Side-chain changes in a minibinder against an archaeal RNA 2',3'-cyclic phosphodiesterase

The starting design is a 71-residue helical minibinder that lies against the β-strands of an archaeal RNA 2',3'-cyclic phosphodiesterase, mainly through its third helix and C-terminal tail. All structures and effects described here are predictions from computational models, and none has been checked by experiment.

Target sequence: MRMFIAIDIGEREEIVDIEKKLEKIQGKIKLVEPWNVHLTLKFLGETEEELIPKIKEVMEKSVENVSPFSCSLIGIGAFPSMNYVRVIWMGLEDKGETKHIAQRLEEGLEVHGFKRERRKFTPHITIARVKSIKEKQEMKEFLQEHANTSFGKVDVNSIVLKKSELRKEGPVYETLVEVKL

Starting design: MKKYKSFSDISIEKLADAYLALPNPSYSTLEKSVRNFLIKNGYLPKDDKSPETKDKLDLVIDEVEESLYGF

Backbone model:
């Protein structure tokens, strides 16, 4: 089953509102359901169910001495670039807590055969996926307008192990493990 | 009698690695890379443009994008 470790963000008015603005841009844009919005800490890929207890132990160690913390949701950006928009994301700022947890997850999971991520960890929240854009300038103006917009704060009290099942209507997530801070 | 491989056997990681090796990634480049990989490896026929094949292709592309940008 496909698994990942994340911080659930969930449905928020600020996310619903910005997604409604994105929906008005001409093209084919698939919005992430607001209740599915999350920050990924570690992608595990196809993983055997028997590994769940070991993954849980690593998750517990990754948050050791980390207290519940607050993050700021700020800015809208795109991957891979403004000239080639595939993923539209909302930025997240903290005092380094998410990076610290992600690094400890990398180290602990490597012992169990999970590959290290080669990309630099940049905390972000995917809010939409772009299949086509009719007017490229319209998207650029949207991204520029919201590059530094504040979307409020989020309290982080746990990390979760989730499974992902891709269905015809989109991804379906299930929480397998929750580790409280 | 030609039988195509199951999409359940597709390595999303290999597809993502192949795409990242391209010099100038774009939307059309991503779709083309995924389609060409699936044809080359016996998952899809070369000239099938049916809606069913398009839906399956879009599903695989979404999985690849999760691997590329979900971190």
């Amino acid at each position: 089953m496909r698994m990942f470790i994340a911080i659930d963000i969930g449905e928020r008015e600020e996310i619903v509102d910005i997604e409604k603005k994105l929906e008005k841009i001409q093209g084919k844009i698939k919005l992430v359901e607001p209740w599915n919005v999350h920050l990924t800490l570690k992608f595990l890929g196809e993983t055997e169910e028997e590994l769940i207890p070991k993954i849980k132990e690593v998750m517990e160690k990754s948050v050791e001495n980390v207290s519940p913390f607050s993050c700021s949701l700020i800015g809208i950006g795109a991957f891979p670039s403004m000239n080639y928009v595939r993923v539209i994301w909302m930025g997240l700022e903290d005092k380094g807590e998410t990076k610290h947890i992600a690094q400890r997850l990398e180290e602990g999971l490597e012992v169990h055969g999970f590959k290290r991520e080669r990309r630099k960890f940049t905390p972000h929240i995917t809010i939409a996926r772009v299949k086509s854009i009719k007017e490229k300038q319209e998207m650029k103006e949207f991204l520029q307008e919201h590059a530094n917009t504040s979307f409020g704060k989020v309290d982080v009290n746990s990390i979760v192990l989730k499974k992902s099942e891709l269905r015809k209507e989109g991804p379906v997530y299930e929480t397998l493990v929750e580790v409280k801070l | 009698m030609k039988k195509y491989k199951s999409f359940s056997d597709i390595s999303i990681e290999k597809l993502a690695d192949a795409y990242l090796a391209l010099p100038n990634p774009s939307y059309s480049t991503l779709e083309k890379s995924v389609r060409n990989f699936l044809i080359k490896n016996g998952y899809l026929p070369k000239d099938d443009k049916s809606p069913e094949t398009k839906d399956k292709l879009d599903l695989v592309i979404d999985e690849v994008e999760e691997s590329l940008y979900g971190f």

On helix 3 of the binder, Asp62, Glu63, Glu65 and Glu66 form salt bridges with basic target side chains. The binder's Tyr69 and Phe71 make aromatic contacts nearby, while its Tyr27, on helix 2, rests against target Tyr84 and Arg86. Each round alters the parent sequence, the best design up to that point, and is judged against it.

In round 1, Asp62→Asn + Glu63→Leu scores below the parent sequence. Asp62 had formed salt bridges with target Lys30 and Lys131, and Glu63 had paired with target Arg2 while touching Leu166. The variant cannot be placed reliably on the target. Removing two negative charges from a basic site may be responsible, but the changes cannot be judged separately.

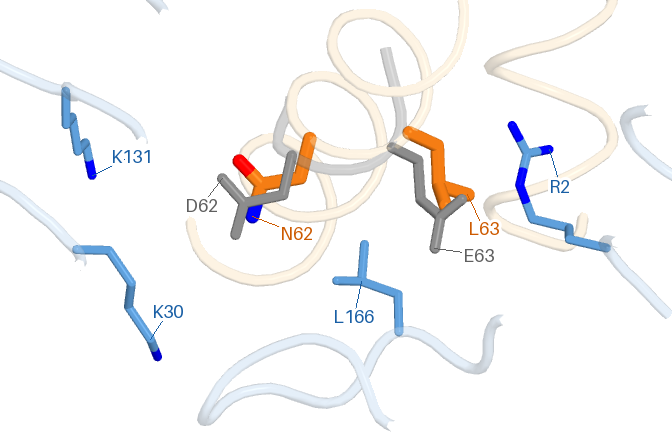
Asp62→Asn + Glu63→Leu near target Arg2, Lys30, Lys131 and Leu166, with old side chains in gray, new ones in orange and target residues in blue. Only one of the repeated predictions is pictured each time, with dashes for its possible hydrogen bonds; only those that persist from model to model count as bonds in the text.

Round 2 tests Leu59→Lys, and the modelled interface deteriorates. Leu59, on helix 3, had made a hydrophobic contact with target Leu166, and with lysine the binding position becomes uncertain. A positive charge is probably a poor match for a leucine surrounded by basic residues.

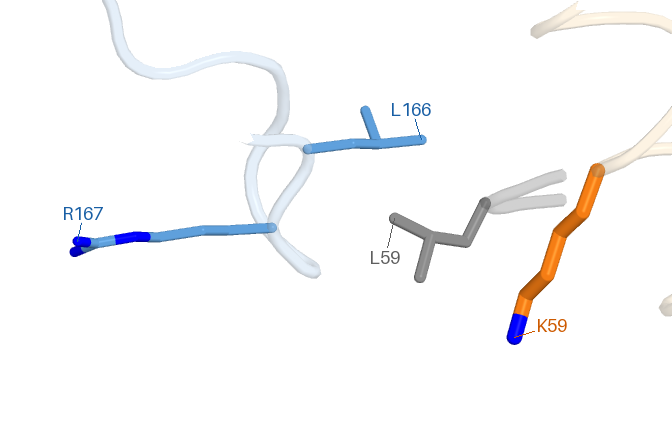
Leu59→Lys beside target Leu166 and Arg167.

With Glu63→Gln in round 3, predicted affinity increases greatly. Glutamine gives up the salt bridge to target Arg2 but stays against Arg2 and Leu166, and a backbone hydrogen bond with Arg2 appears. The binder also shifts: its Glu66 moves from target Arg129 to Arg2, Asp62 trades target Lys30 for Arg129, and Asp55 reaches target Lys168. The benefit may come from this redistribution of salt bridges as much as from the amide itself. Gln63 is carried forward.

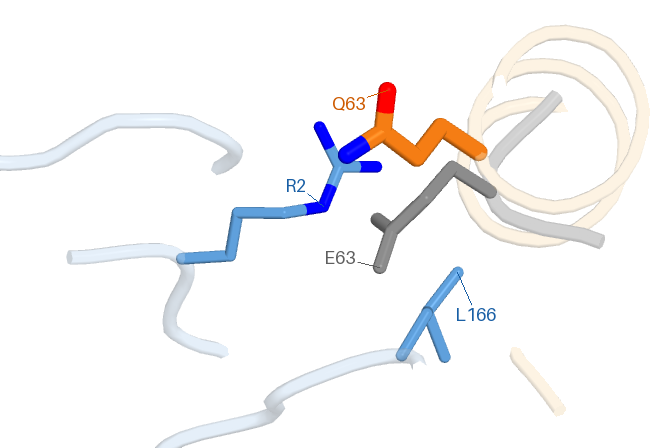
Glu63→Gln with target Arg2 and Leu166.

Asp62→Gln, in round 4, scores far below the new parent sequence. The aspartate had bridged target Arg129 and Lys131, whereas glutamine only lies against target Leu166. The binder's Phe71 also loses its backbone hydrogen bond with target Tyr173. Unlike its neighbour at 63, position 62 appears to need its negative charge.

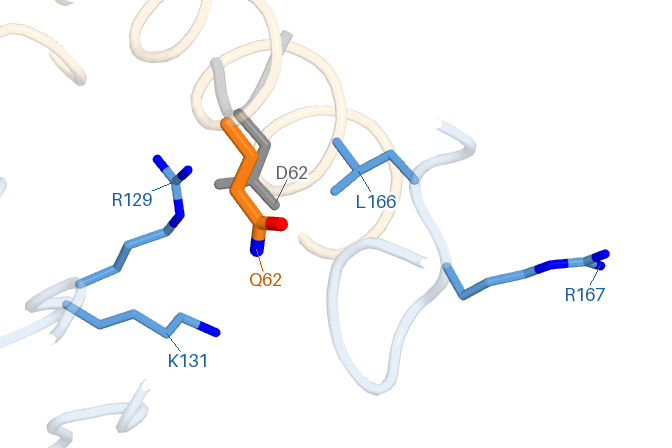
Asp62→Gln among target Arg129, Lys131, Leu166 and Arg167.

Round 5 introduces Leu68→Met, and predicted affinity is essentially unchanged. This residue, near the end of helix 3, makes a backbone hydrogen bond with target Arg119 both before and after. An interaction that does not rely on the side chain would explain the indifference. The parent sequence keeps leucine.

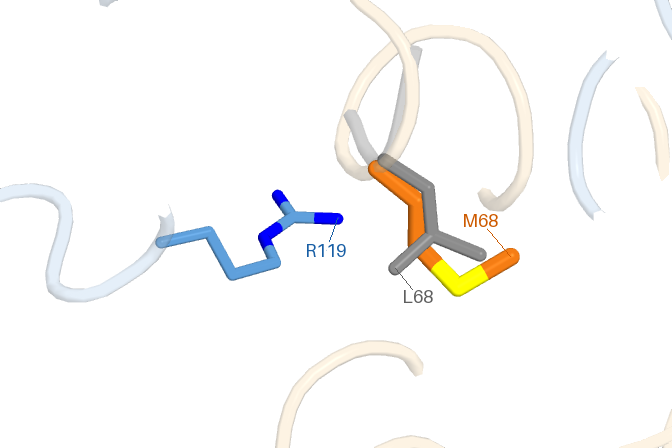
Leu68→Met next to target Arg119.

In round 6, Leu68→Ile scores about level with the parent sequence. The backbone bond with target Arg119 again survives, and a new salt bridge from binder Glu31 to target Arg86 brings no evident benefit. The position seems to accept aliphatic side chains of similar size, and leucine stays.

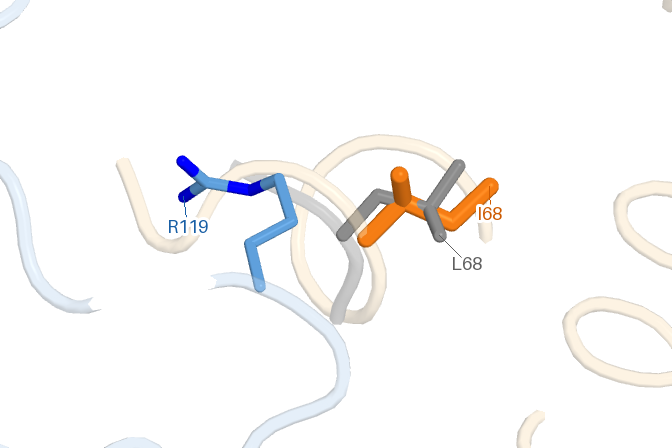
Leu68→Ile next to target Arg119.

The change in round 7 is Tyr69→Gln, and predicted affinity decreases. At the end of helix 3, the tyrosine had nestled against target Phe79, Pro80 and Val87, with a backbone hydrogen bond to His124. Glutamine instead contacts target Thr40 and Phe43, and the binder's Phe71 loses touch with target Thr126 and Arg129. The ring probably both covers a hydrophobic patch and positions the tail.

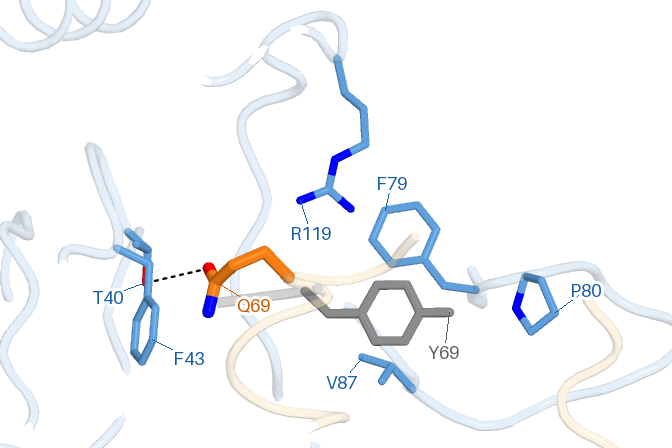
Tyr69→Gln with target Thr40, Phe43, Phe79, Pro80, Val87 and Arg119.

Round 8 combines Leu68→Asp + Phe71→Tyr, and the modelled interface deteriorates severely. In the parent sequence, Leu68 bonds through the backbone to target Arg119, and the terminal Phe71 rests on target Thr126 and Arg129. No dependable arrangement emerges for the variant. Aspartate is unfavorable in helices and an added hydroxyl may be hard to bury, so either change could be responsible.

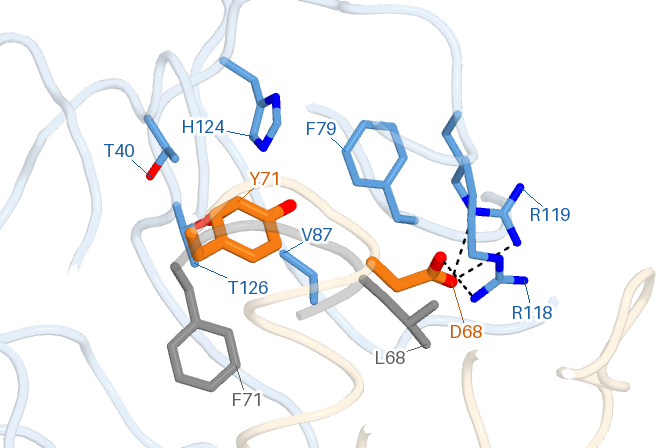
Leu68→Asp + Phe71→Tyr near target Thr40, Phe79, Val87, Arg119, His124 and Thr126.

For Leu30→Ile + Ser67→Ala, in round 9, the modelled interface improves. On helix 2, Leu30 had only grazed target Tyr84, whereas isoleucine gains a backbone hydrogen bond with it and leans on target Arg86. Alanine keeps the serine's contact with target Phe43, and it may suit both that nonpolar ring and helix 3 better. The credit cannot be divided, and both changes enter the parent sequence.

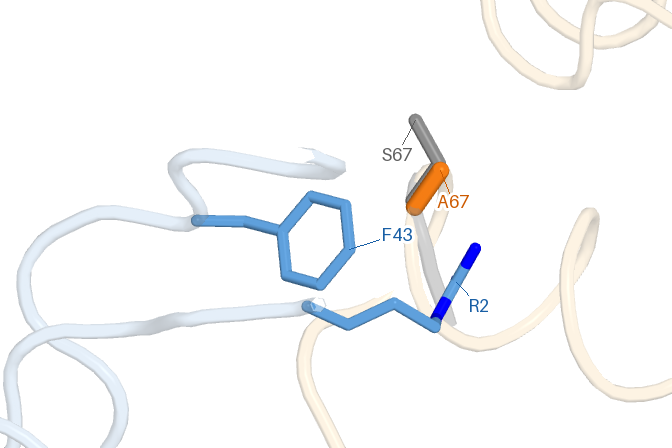
Ser67→Ala with target Arg2 and Phe43.

Phe71→Gln scores below the parent sequence in round 10. The phenylalanine had lain against target Thr126, Arg129 and Leu166, with a backbone hydrogen bond to Tyr173. Glutamine settles by target Phe4 and Phe43 and forms hydrogen bonds with His38 and Thr40, while binder Asp62 loses its salt bridge to target Arg129. The new polar contacts apparently do not make up for the lost ring.

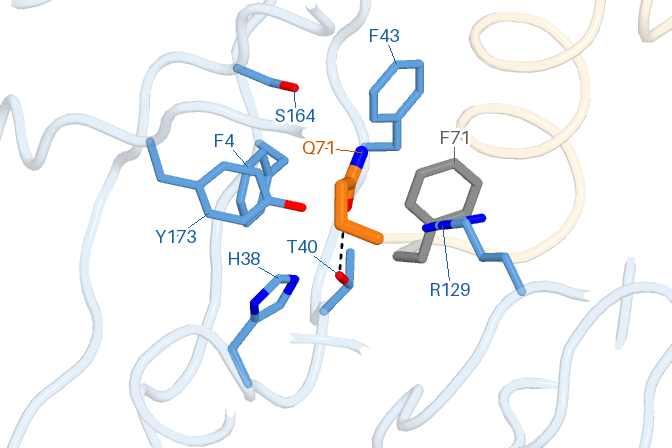
Phe71→Gln among target Phe4, His38, Thr40, Phe43, Arg129 and Tyr173.

Round 11 tests Pro25→Met, and predicted affinity increases. The proline, in the loop before helix 2, had no persistent contact with the target. Methionine reaches target Pro80 and Tyr84, binder Asn24 joins it at Tyr84, and binder Tyr27 gains contacts with target Arg86 and Lys131. This added surface seems to outweigh the loss of the Ile30 backbone bond and of the salt bridge from Asp62 to target Lys131. Met25 is retained.

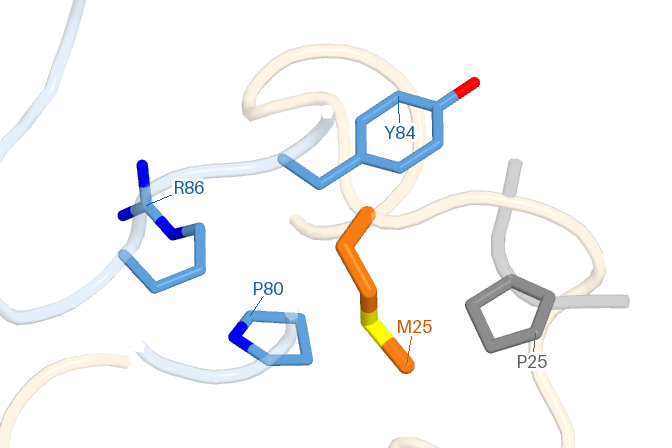
Pro25→Met with target Pro80, Tyr84 and Arg86, the old binder being superposed on the new pose.

In round 12, Asp58→Gly + Leu68→Tyr scores far below the parent sequence. Asp58, on helix 3, had formed a salt bridge with target Lys131, and glycine makes no lasting contact. Tyrosine preserves the leucine's interactions with target Arg119. The lost ion pair and a helix-weakening glycine are plausible causes, although a cost from the larger residue at 68 cannot be excluded.

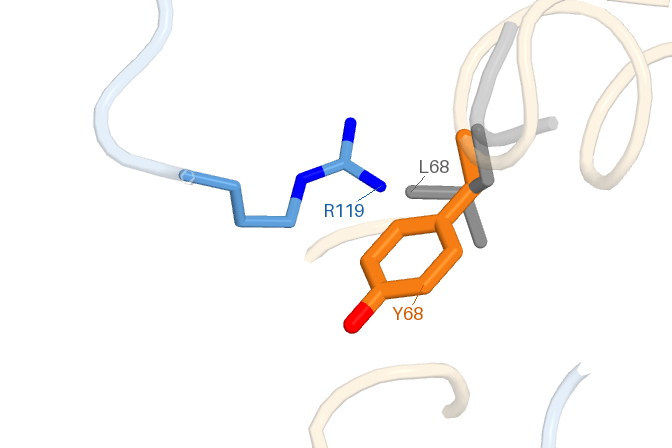
Leu68→Tyr against target Arg119.

With Glu65→Asp in round 13, predicted affinity decreases sharply. Both acids form a salt bridge from helix 3 to target Arg86, but only glutamate also lies along the arginine side chain. Binder Tyr27 loses its contact with that arginine too, although Tyr69 gains a hydrogen bond to it. Charge alone seems insufficient here, and the extra methylene probably allows a closer fit.

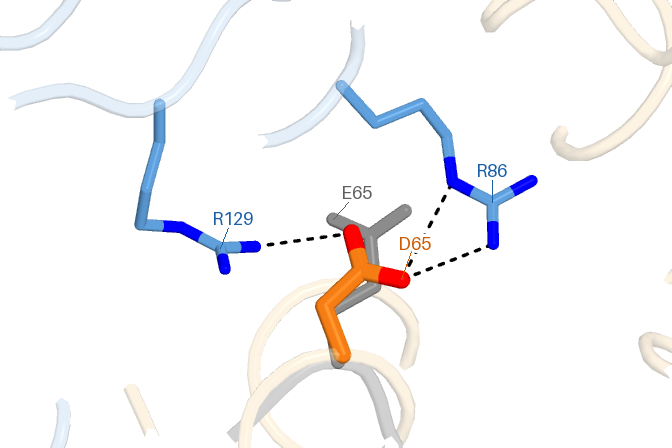
Glu65→Asp with target Arg86 and Arg129.

Round 14 makes the change Glu13→Ile, and the modelled interface deteriorates markedly. On helix 1, the glutamate had only brushed target Lys115, and isoleucine is similarly marginal against Lys115 and Leu44. Elsewhere, binder Phe71 loses contact with target Leu166. These small differences do not explain so large an effect.

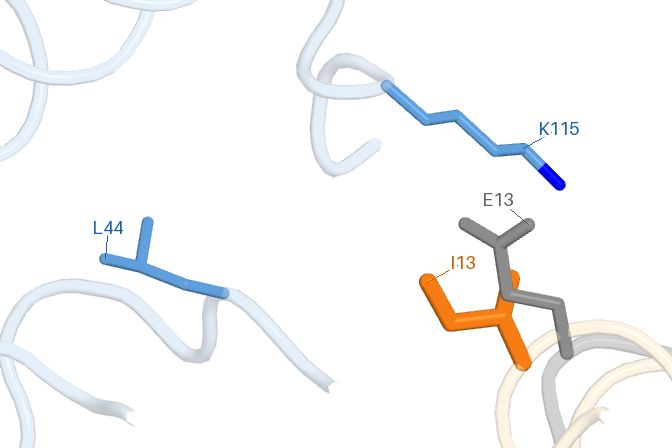
Glu13→Ile near target Leu44 and Lys115.

Glu66→Arg, in round 15, scores far below the parent sequence. From helix 3, the glutamate had paired with target Arg2, hydrogen-bonded to Ser164 and touched Phe43 and Leu166. Arginine contacts target Leu166 and Pro171 but brings its positive charge up against Arg129. The binder's Asp62 salt bridge and Gln63 backbone bond also disappear, suggesting that charge reversal disrupts the surrounding polar network.

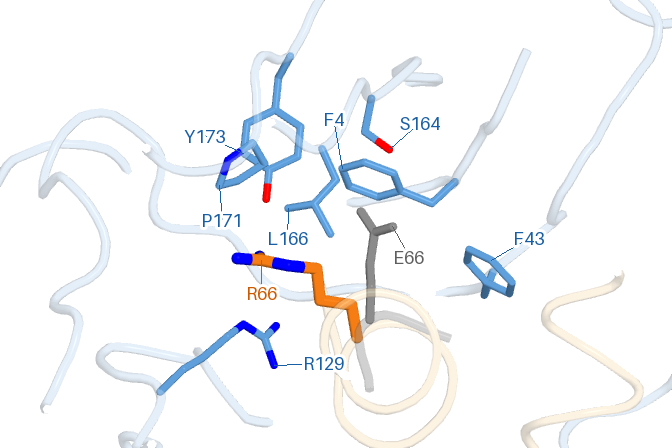
Glu66→Arg among target Phe43, Arg129, Ser164, Leu166 and Pro171.

In round 16, Ile12→Leu leads to a decrease in predicted affinity. Either residue, on helix 1, makes only a glancing contact with target Arg2, so direct interactions offer little explanation. Binder Asp58 loses its salt bridge to target Lys131, and Leu59 slides from target Arg167 to Leu166, which may reflect a change in how the binder's helices sit together.

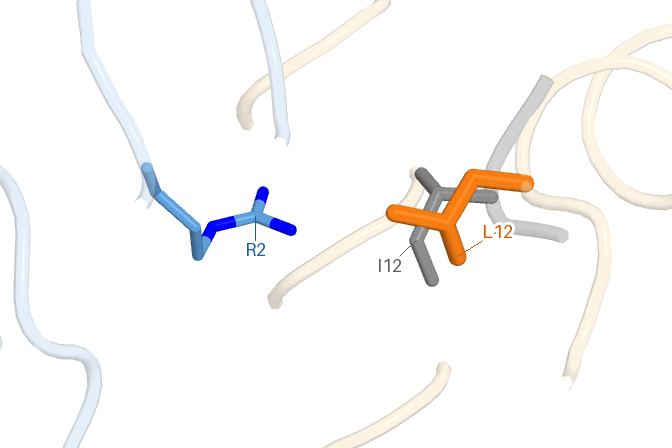
Ile12→Leu near target Arg2.

Round 17 tests Gln63→Asn, and the modelled interface deteriorates strongly. Asparagine keeps the glutamine's contacts with target Arg2 and Leu166 and even adds a hydrogen bond to Arg2. Meanwhile, target Lys131 switches from binder Asp58 to Asp62. The contacts give no clear reason for the drop, though the shorter amide may displace helix 3 or stabilize it less well.

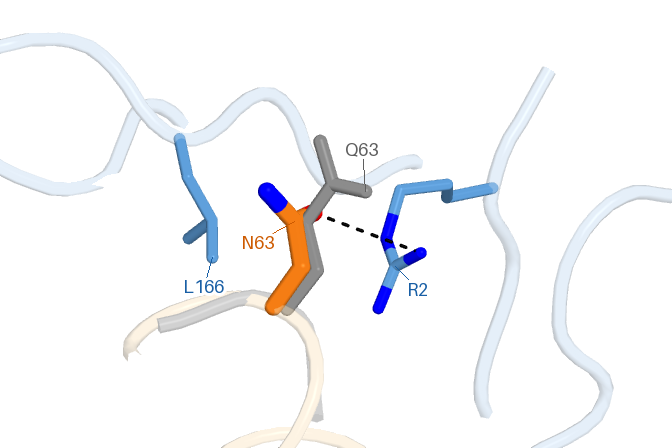
Gln63→Asn with target Arg2 and Leu166.

With Tyr27→Asp + Asp62→Val in round 18, predicted affinity decreases greatly. Tyr27 had rested against target Arg86 and Lys131, whereas aspartate hydrogen-bonds to target Tyr84. Valine exchanges the Asp62 salt bridge with target Arg129 for a contact with Leu166. The result agrees with the cost of neutralizing position 62 in round 4, but the share due to each change is unknown.

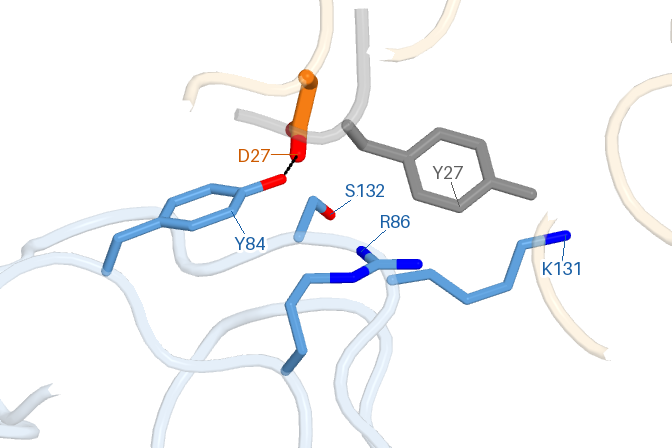
Tyr27→Asp with target Tyr84, Arg86, Lys131 and Ser132.

The best design overall is the one from round 11, which carries Pro25→Met + Leu30→Ile + Glu63→Gln + Ser67→Ala. It scores far above the starting design, and its interface is predicted with confidence.

Final design: MKKYKSFSDISIEKLADAYLALPNMSYSTIEKSVRNFLIKNGYLPKDDKSPETKDKLDLVIDQVEEALYGF

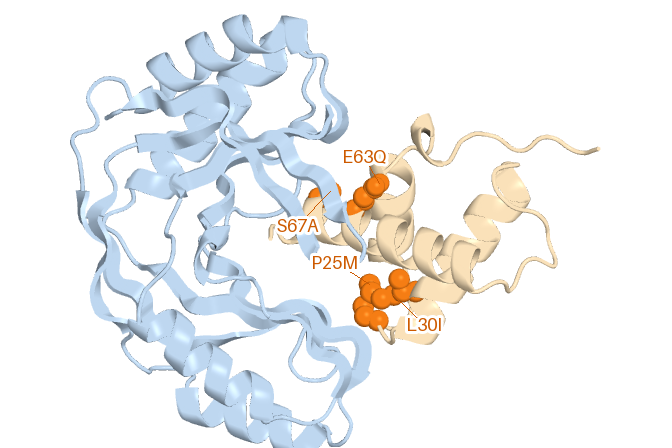
The whole final complex, with the target in pale blue, the binder in pale orange and side chains that differ from the start as orange spheres.

For this target, the predictions favor an acidic helix that meets the basic residues around the site. The clearest preferences are for Asp62 facing target Arg129, Glu65 with enough length to lie along target Arg86, and Glu66 by target Arg2 and Ser164. Asp58 pairs with target Lys131, though it was never changed alone. Position 63 is the exception to the acidic pattern, since glutamine scores far above both glutamate and the shorter asparagine.

The models also favor nonpolar surface on either side of these charges: aromatic Tyr69 against target Phe79 and Val87, Phe71 against target Thr126, Arg129 and Leu166, and Met25 reaching target Pro80 and Tyr84. Ile30 and Ala67 are supported as a pair, and position 68 accepts leucine, methionine or isoleucine. The changes predicted to be unfavorable include positive charge at 59 or 66, neutralizing 62, shortening 63 or 65, and glutamine in place of the ring at 69 or 71. Ile12 and Glu13 also appear worth keeping, despite their slight contact with the target.